The target is the plasmid stabilization system protein ParE from Flavobacteriaceae.

Target sequence: MEEVIWTEIAVNDIKIIWQFYAEKDLVVANKIVDKIYLTGKNIKYPQQYQIDETLGLPFRRMIVMHFKLIYIEFENKILITNVFDTRQDPSKLKL

Starting nanobody, numbered sequentially along the chain: DVQLVESGGGLVQPGGSLRLSCAASESIFTIGVIAWYRQGPGEQRELVAVITQLGFTKYADSVKGRFTISRDNAKNMVYLLMSNLRPEDTAVYYCNRNGEPPWGQGTQVTVSS

A model of the two together, with the target as the first chain:
Amino acid sequence: MEEVIWTEIAVNDIKIIWQFYAEKDLVVANKIVDKIYLTGKNIKYPQQYQIDETLGLPFRRMIVMHFKLIYIEFENKILITNVFDTRQDPSKLKL
Amino acid sequence: DVQLVESGGGLVQPGGSLRLSCAASESIFTIGVIAWYRQGPGEQRELVAVITQLGFTKYADSVKGRFTISRDNAKNMVYLLMSNLRPEDTAVYYCNRNGEPPWGQGTQVTVSS
């Protein structure tokens, strides 16, 4: 099992998501963060999930609720690089 | 199965400080999003503060600027540092996973001359 690292970009993405949902329902916002964090932390090996269709190699993606979690392998670690809301405009994803 | 255990309560004078602790009953259990709640005599349980696994925080207006929630993921602990305590802060304090049962025993905080 390789170490999972949350990049600053991924943390900021999650913070923005949390803030957006917390304005409406803090309990829901907290459940979203809890689920995203737990799912990402439990990635066990680099090839566990599929290649992201938009970004291509080396980016892999998994879906958590309606959010897309993007990761890569780097130096025997799993780096979570982005988290974005799949209900929002995909063209706003920047690497 | 896994319980959250509150500790650190006590009797303190107005203006004093206390640090409450929240620990999981099993060391292998990772504490998720944690909120502190309190319930005063004859009152409903109310949210005090919340902290996510990534350190995002939110506070009730009544404690903002006086209380600080923090966490130590390496020790699997969450803390509530209470400063400038007032008599109206007297309550049983609970740490809980996002308002969901089950609730622990809580820890009593009494602010009195």

Every structure and outcome here is a computed prediction, and none was measured at the bench.

## Candidate 1: position 33

The first swap was V to S at position 33 in CDR1, where valine rested against the target's N30 and D34. The predicted effect was positive, and this candidate became the baseline.

S33 stayed against N30 and hydrogen-bonded to D34 through both backbone and side chain. A small hydroxyl group probably suited this polar patch better than valine's methyl groups, even though the binder's Q53 and N98 lost their hydrogen bonds.

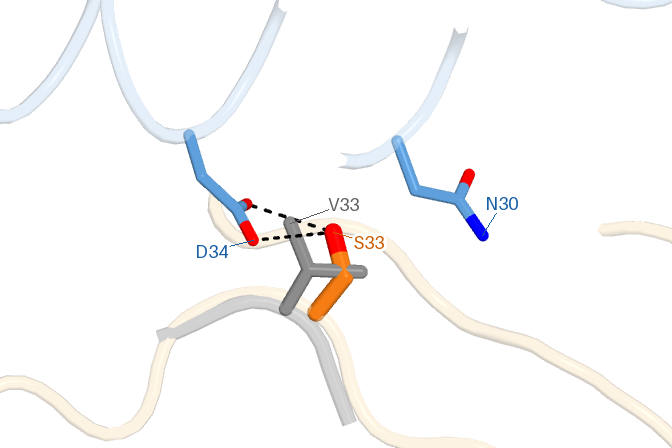
V to S at position 33 beside target N30 and D34, with the old side chain gray, the new one orange and target residues blue. These views use one predicted model apiece and draw its polar contacts as dashes; the description keeps to bonds found in a majority of the models.

## Candidate 2: positions 56 and 98

This candidate combined F to W at position 56 in CDR2 with N to Q at position 98 in CDR3. F56 had covered target V11, I14, K15, W18 and V33, while N98 met target V27 and K31. The pair underperformed in silico.

W56 lost V11, and Q98 traded K31 for a hydrogen bond to target N30. Either enlargement could have spoiled the fit.

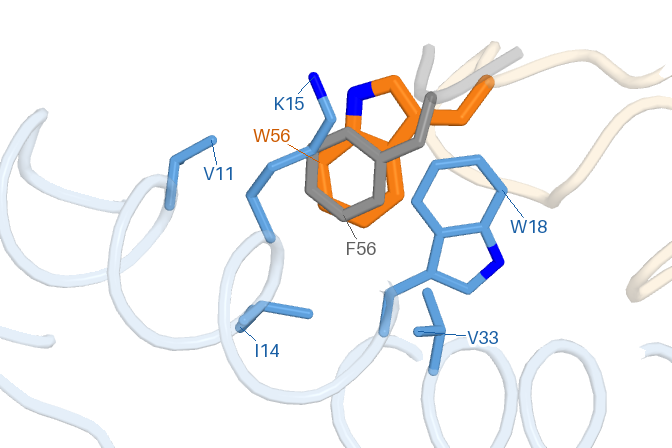
F to W at position 56, with target V11, I14, K15, W18 and V33.

## Candidate 3: positions 32 and 98

G to A at position 32 came with N to V at position 98. The glycine had only grazed target D34, and the asparagine lay against target V27 and K31. Predicted affinity was far lower.

No reliable binding pose emerged, so contacts could not explain the result. Glycine permits unusually tight packing and backbone bends, which may have mattered, but valine could also have been responsible.

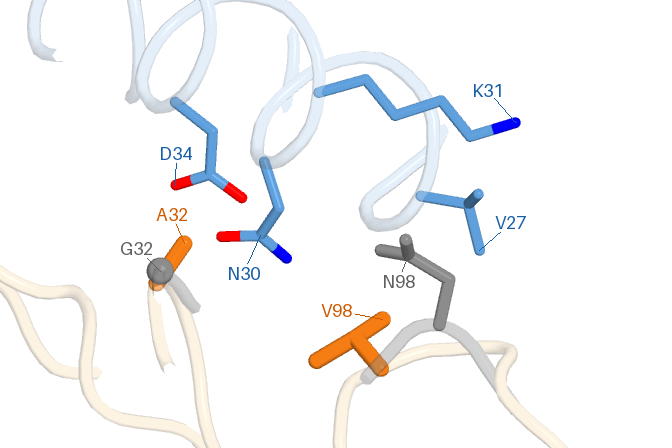
N to V at position 98 and G to A at position 32, with target V27, N30, K31 and D34.

## Candidate 4: positions 32 and 56

Next came G to L at position 32, at the edge of target D34, and F to L at position 56, on the patch around target I14 and W18. The calculation strongly disfavored the combination.

The nanobody could not be placed with confidence. Crowding at 32 and loss of the ring at 56 were both plausible causes.

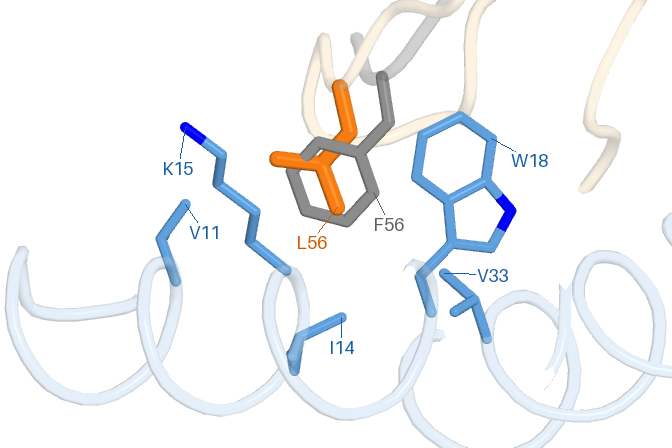
F to L at position 56, with target V11, I14, K15, W18 and V33.

## Candidate 5: position 56

F to L at position 56 was then tried alone, replacing the ring that spanned target V11, I14, K15, W18 and V33. Its predicted effect was strongly negative.

L56 no longer reached V11 or V33, and the binder's L54 shifted from target I14 to W6. Leucine apparently could not replace the broad, flat face of phenylalanine. This swap alone could account for much of the previous candidate's decline.

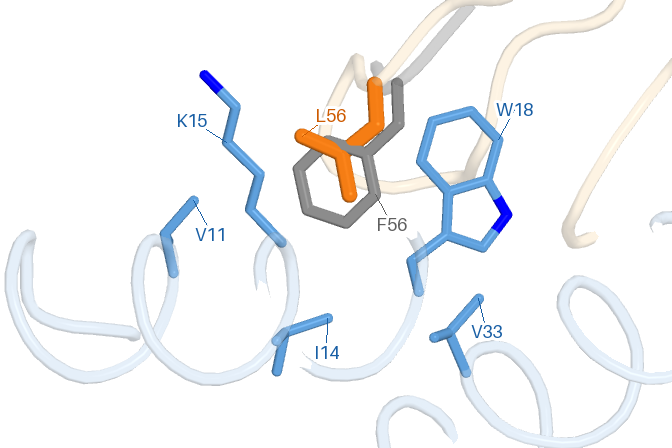
The lone swap of F to L at position 56, with target V11, I14, K15, W18 and V33.

## Candidate 6: positions 29 and 54

The swaps were F to V at position 29, which had no lasting target contact, and L to F at position 54, which touched target I14 and Y37. Together they outperformed the baseline in silico, and both were carried forward.

V29 met target Y37 and K41. F54 kept leucine's partners and added target W6 and V33, although the binder's F56 let go of V33. More buried nonpolar surface was a likely reason, with neither swap's share isolated.

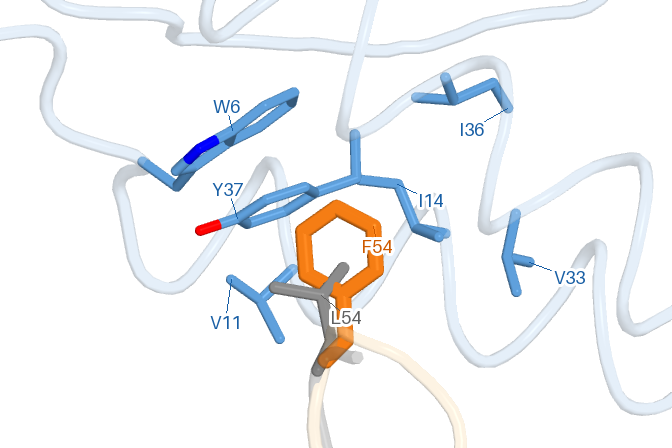
L to F at position 54, with target W6, V11, I14, V33, I36 and Y37.

## Candidate 7: positions 56 and 98

Here F to W at position 56 was paired with N to M at position 98. F56 had been lying on target V11, I14, K15 and W18, and N98 on target V27 and K31. The candidate underperformed badly in silico.

W56 kept the same partners, M98 moved from K31 to target N30, and the binder's F54 slid from target W6 to V11. These modest shifts did not explain so large a drop.

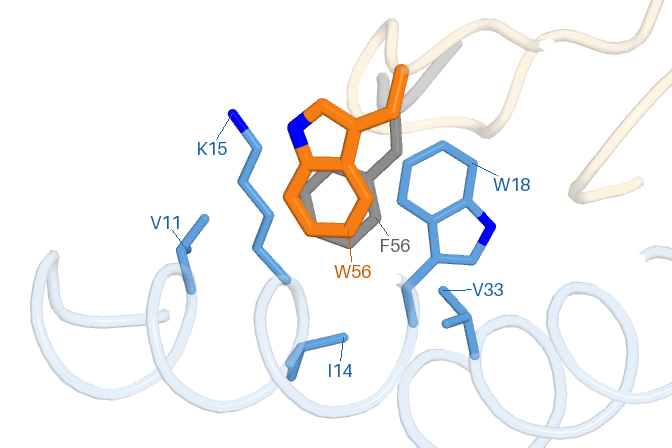
F to W at position 56 among target V11, I14, K15, W18 and V33.

## Candidate 8: positions 31 and 53

I to K at position 31 accompanied Q to L at position 53. The isoleucine had no consistent partner, and the glutamine leaned on target Y37. Predicted affinity was higher, making this the new baseline.

The binder's K31 merely brushed target L38. L53 nestled against target D34, Y37 and L38, with a backbone hydrogen bond to D34. Nearby, T52 gained target N30, F54 gained target I36 and F56 regained target V33, while V50 drew away from target L26. Leucine may have seated CDR2 more snugly on the helix, though the lysine could have contributed.

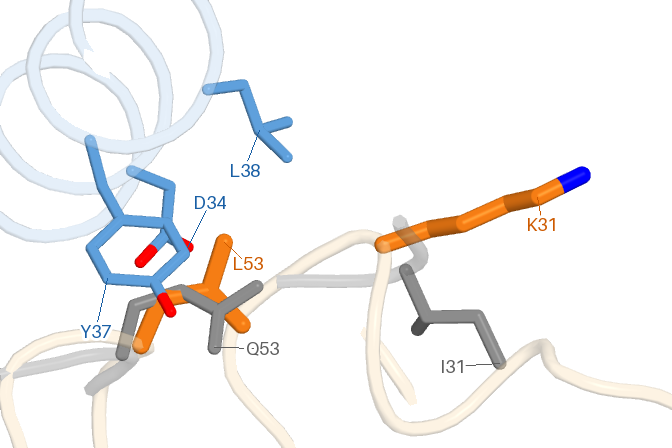
Q to L at position 53 and I to K at position 31, with target D34, Y37 and L38.

## Candidate 9: position 56

F to Y at position 56 added a hydroxyl to the ring lying on target V11, I14, K15, W18 and V33. The swap was disfavored by the calculation.

Y56 hydrogen-bonded to the backbone of V11 and K15 but stopped packing against V11, and the binder's T52 lost target W18. The new bonds probably did not repay the cost of burying a polar group and disturbing the packing.

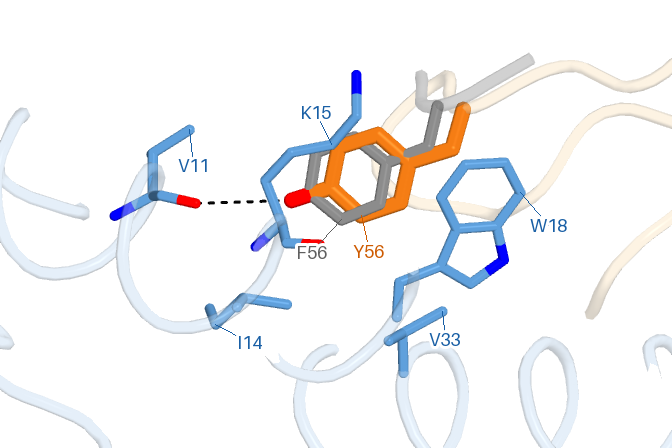
F to Y at position 56, with target V11, I14, K15, W18 and V33.

## Candidate 10: position 53

L to E at position 53 replaced the residue that sat against target D34, Y37 and L38. Predicted affinity fell below the baseline's.

E53 retained only Y37 and lost the backbone hydrogen bond to D34. The binder's T52 and F54 also lost target N30 and I36, respectively. A carboxylate was likely repelled by D34 and poorly matched to nonpolar L38.

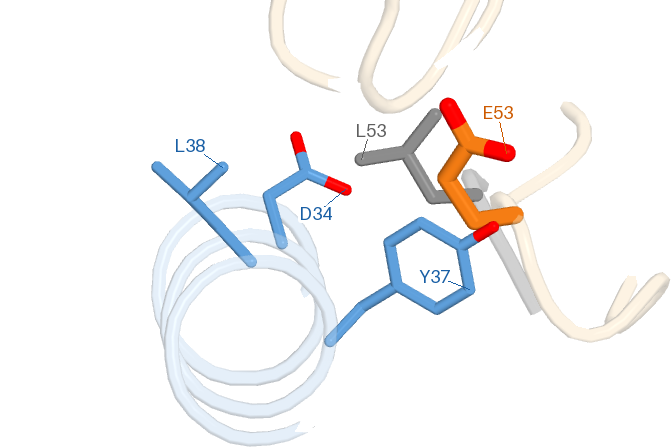
L to E at position 53, with target D34, Y37 and L38.

## Candidate 11: positions 32 and 33

This candidate joined G to L at position 32 with S to R at position 33. The glycine had skimmed target D34, while the serine hydrogen-bonded to it and touched target N30. The predicted effect was sharply negative.

The prediction settled on no dependable pose. Bulky neighbors may have held CDR1 off the helix, but their effects could not be separated here.

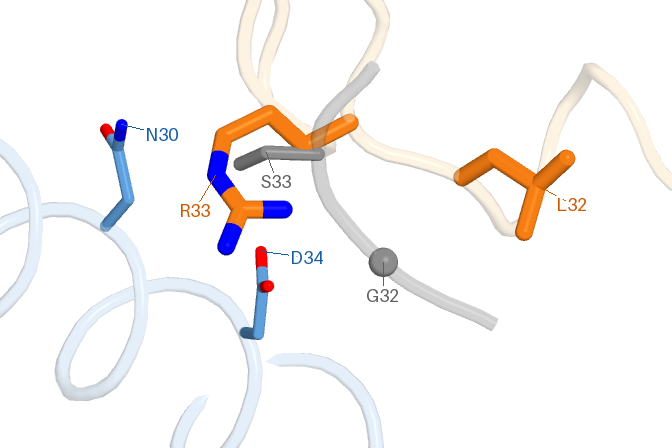
S to R at position 33 and G to L at position 32, with target N30 and D34.

## Candidate 12: position 33

S to R at position 33 was tested by itself, removing the serine that met target N30 and hydrogen-bonded to D34. It heavily underperformed in silico.

Again the pose was uncertain. Arginine can pair with aspartate, but this site probably lacked room for so long a side chain, whatever its charge.

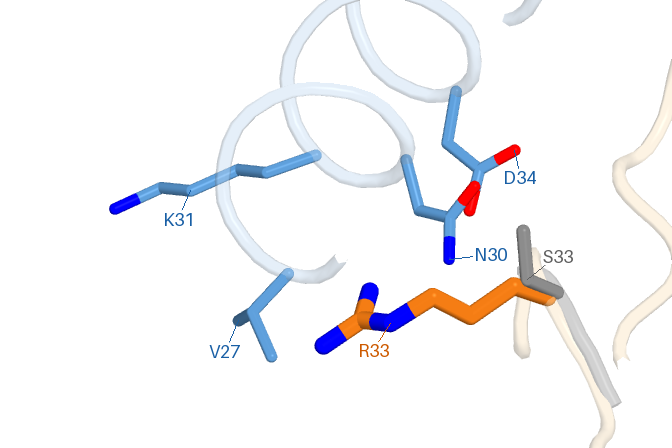
S to R at position 33, with target V27, N30, K31 and D34.

## Candidate 13: positions 54 and 56

F to L at position 54 was combined with F to V at position 56. F54 had contacted target W6, I14, V33, I36 and Y37, and F56 had covered target V11, I14, K15, W18 and V33. Predicted affinity dropped steeply.

L54 picked up V11 but lost V33 and I36, while V56 held only K15 and W18. The binder's T52 lost target W18 and N30. Shrinking both residues likely left the hydrophobic surface underfilled, in line with the earlier leucine result at 56.

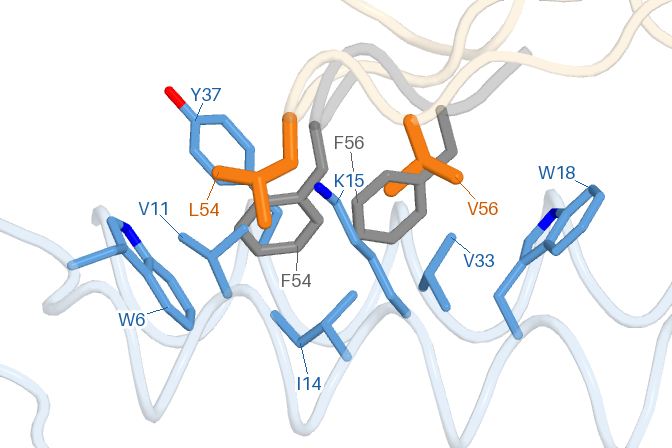
F to L at position 54 and F to V at position 56, with target W6, V11, I14, K15, W18, V33 and Y37.

## Candidate 14: positions 30 and 53

The swaps were T to S at position 30, which lightly touched target L38, and L to Y at position 53, which met target D34, Y37 and L38. The calculation disfavored this candidate.

S30 formed a backbone hydrogen bond to Y37, but Y53 kept only Y37, and the neighboring contacts gained in candidate 8 disappeared. The resemblance to the glutamate variant suggested a poorer fit at 53, although the serine's role was not isolated.

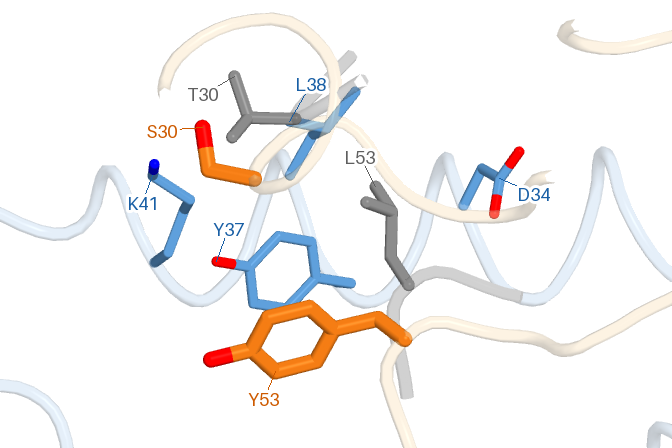
L to Y at position 53 and T to S at position 30, with target D34, Y37, L38 and K41.

## Candidate 15: positions 33 and 54

S to A at position 33 came with F to E at position 54. The serine had hydrogen-bonded to target D34, and the ring had lain among target W6, I14, V33, I36 and Y37. The predicted effect was negative, and large.

A33 touched only target N30, and E54 only Y37. Losing the hydrogen bonds and placing a charge on a nonpolar patch could each have been costly.

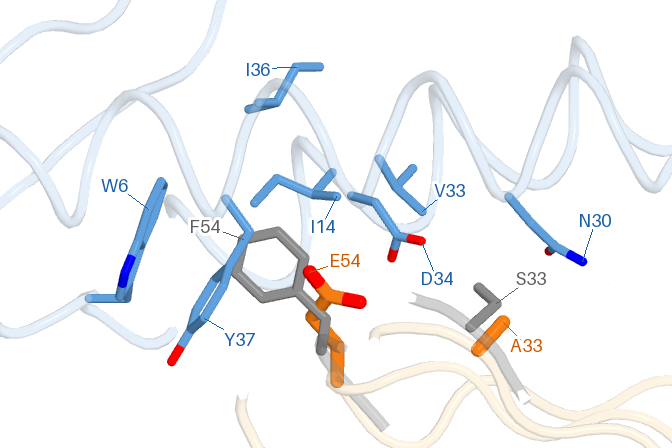
F to E at position 54 and S to A at position 33, with target W6, I14, N30, V33, D34, I36 and Y37.

## Candidate 16: position 54

F to I at position 54 altered the residue packed against target W6, I14, V33, I36 and Y37. Predicted affinity was essentially unchanged, and the baseline kept phenylalanine.

I54 met only target V11 and Y37, so the contacts did not explain the tie. Hydrophobic character may have mattered more here than an aromatic ring.

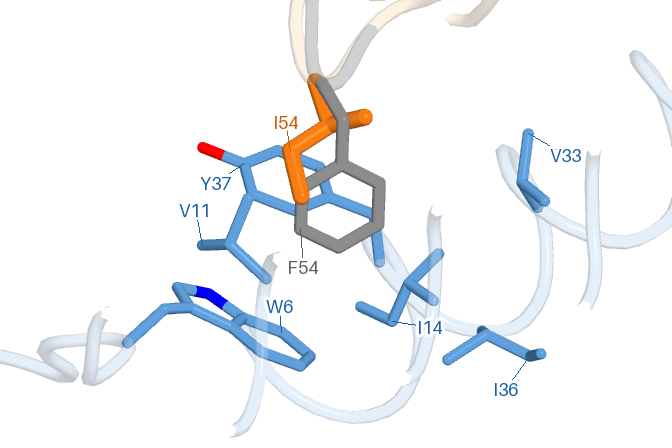
F to I at position 54, with target W6, V11, I14, V33, I36 and Y37.

## Candidate 17: position 50

V to T at position 50 changed a CDR2 residue in faint contact with target L26 and N30. The predicted effect was about neutral, and valine stayed.

T50 rested on L26 and hydrogen-bonded to N30. Threonine has nearly valine's shape, and its new bond may only have offset the water it had to shed.

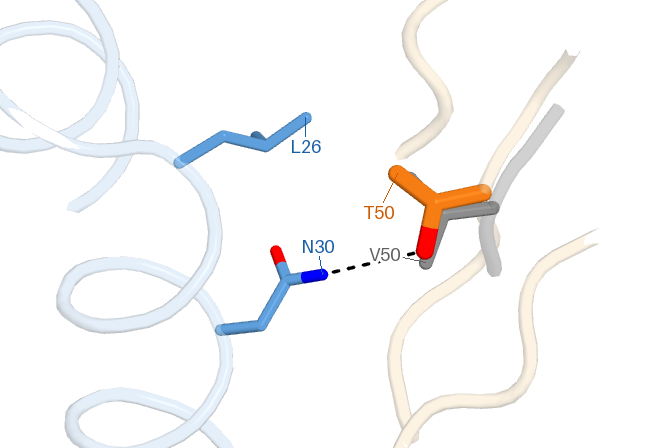
V to T at position 50, with target L26 and N30.

## Candidate 18: positions 30 and 52

T to P at position 30 was paired with T to I at position 52. T30 had grazed target L38, whereas T52 sat against target W18, N30 and V33. This candidate was strongly disfavored by the calculation.

With no trustworthy pose, the cause remained open. Proline could have distorted CDR1, or isoleucine could have crowded the interface.

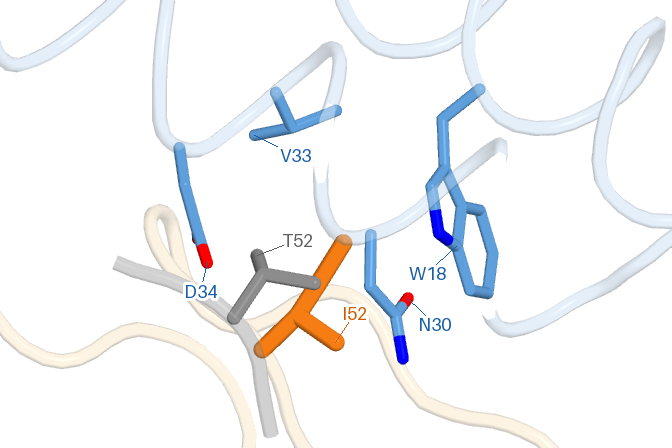
T to I at position 52, with target W18, N30, V33 and D34.

## What the predictions favor

The best design was candidate 8, carrying V29, K31, S33, L53 and F54. Its predicted affinity was far higher than the starting nanobody's, and its interface was modelled with confidence.

Final sequence: DVQLVESGGGLVQPGGSLRLSCAASESIVTKGSIAWYRQGPGEQRELVAVITLFGFTKYADSVKGRFTISRDNAKNMVYLLMSNLRPEDTAVYYCNRNGEPPWGQGTQVTVSS

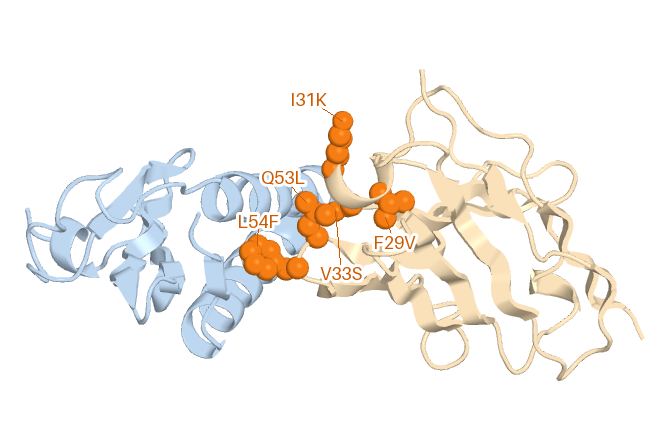
The final complex, with the target pale blue, the binder pale orange and side chains that differ from the start as orange spheres.

The predictions favored hydrophobic CDR2 side chains beside a small polar anchor in CDR1. Position 56 did best with phenylalanine over target I14 and W18, and even tyrosine fell short. Position 54 accepted phenylalanine or isoleucine near target Y37, while leucine suited position 53 against target D34, Y37 and L38. At position 33, serine hydrogen-bonded to target D34.

Around this core, binder T52 met target W18, N30 and V33, binder K58 lay on target W18 and L26, and binder N98 touched target V27 and K31. Position 50 tolerated valine or threonine.

The calculations argued against arginine at 33, glutamate at 53 and smaller aliphatic residues at 56. Replacing G32, T52 or N98, or placing glutamate at 54, also looked risky, though those swaps were only tested alongside others. Extra hydrogen bonds were not favored when they came at the expense of close nonpolar packing.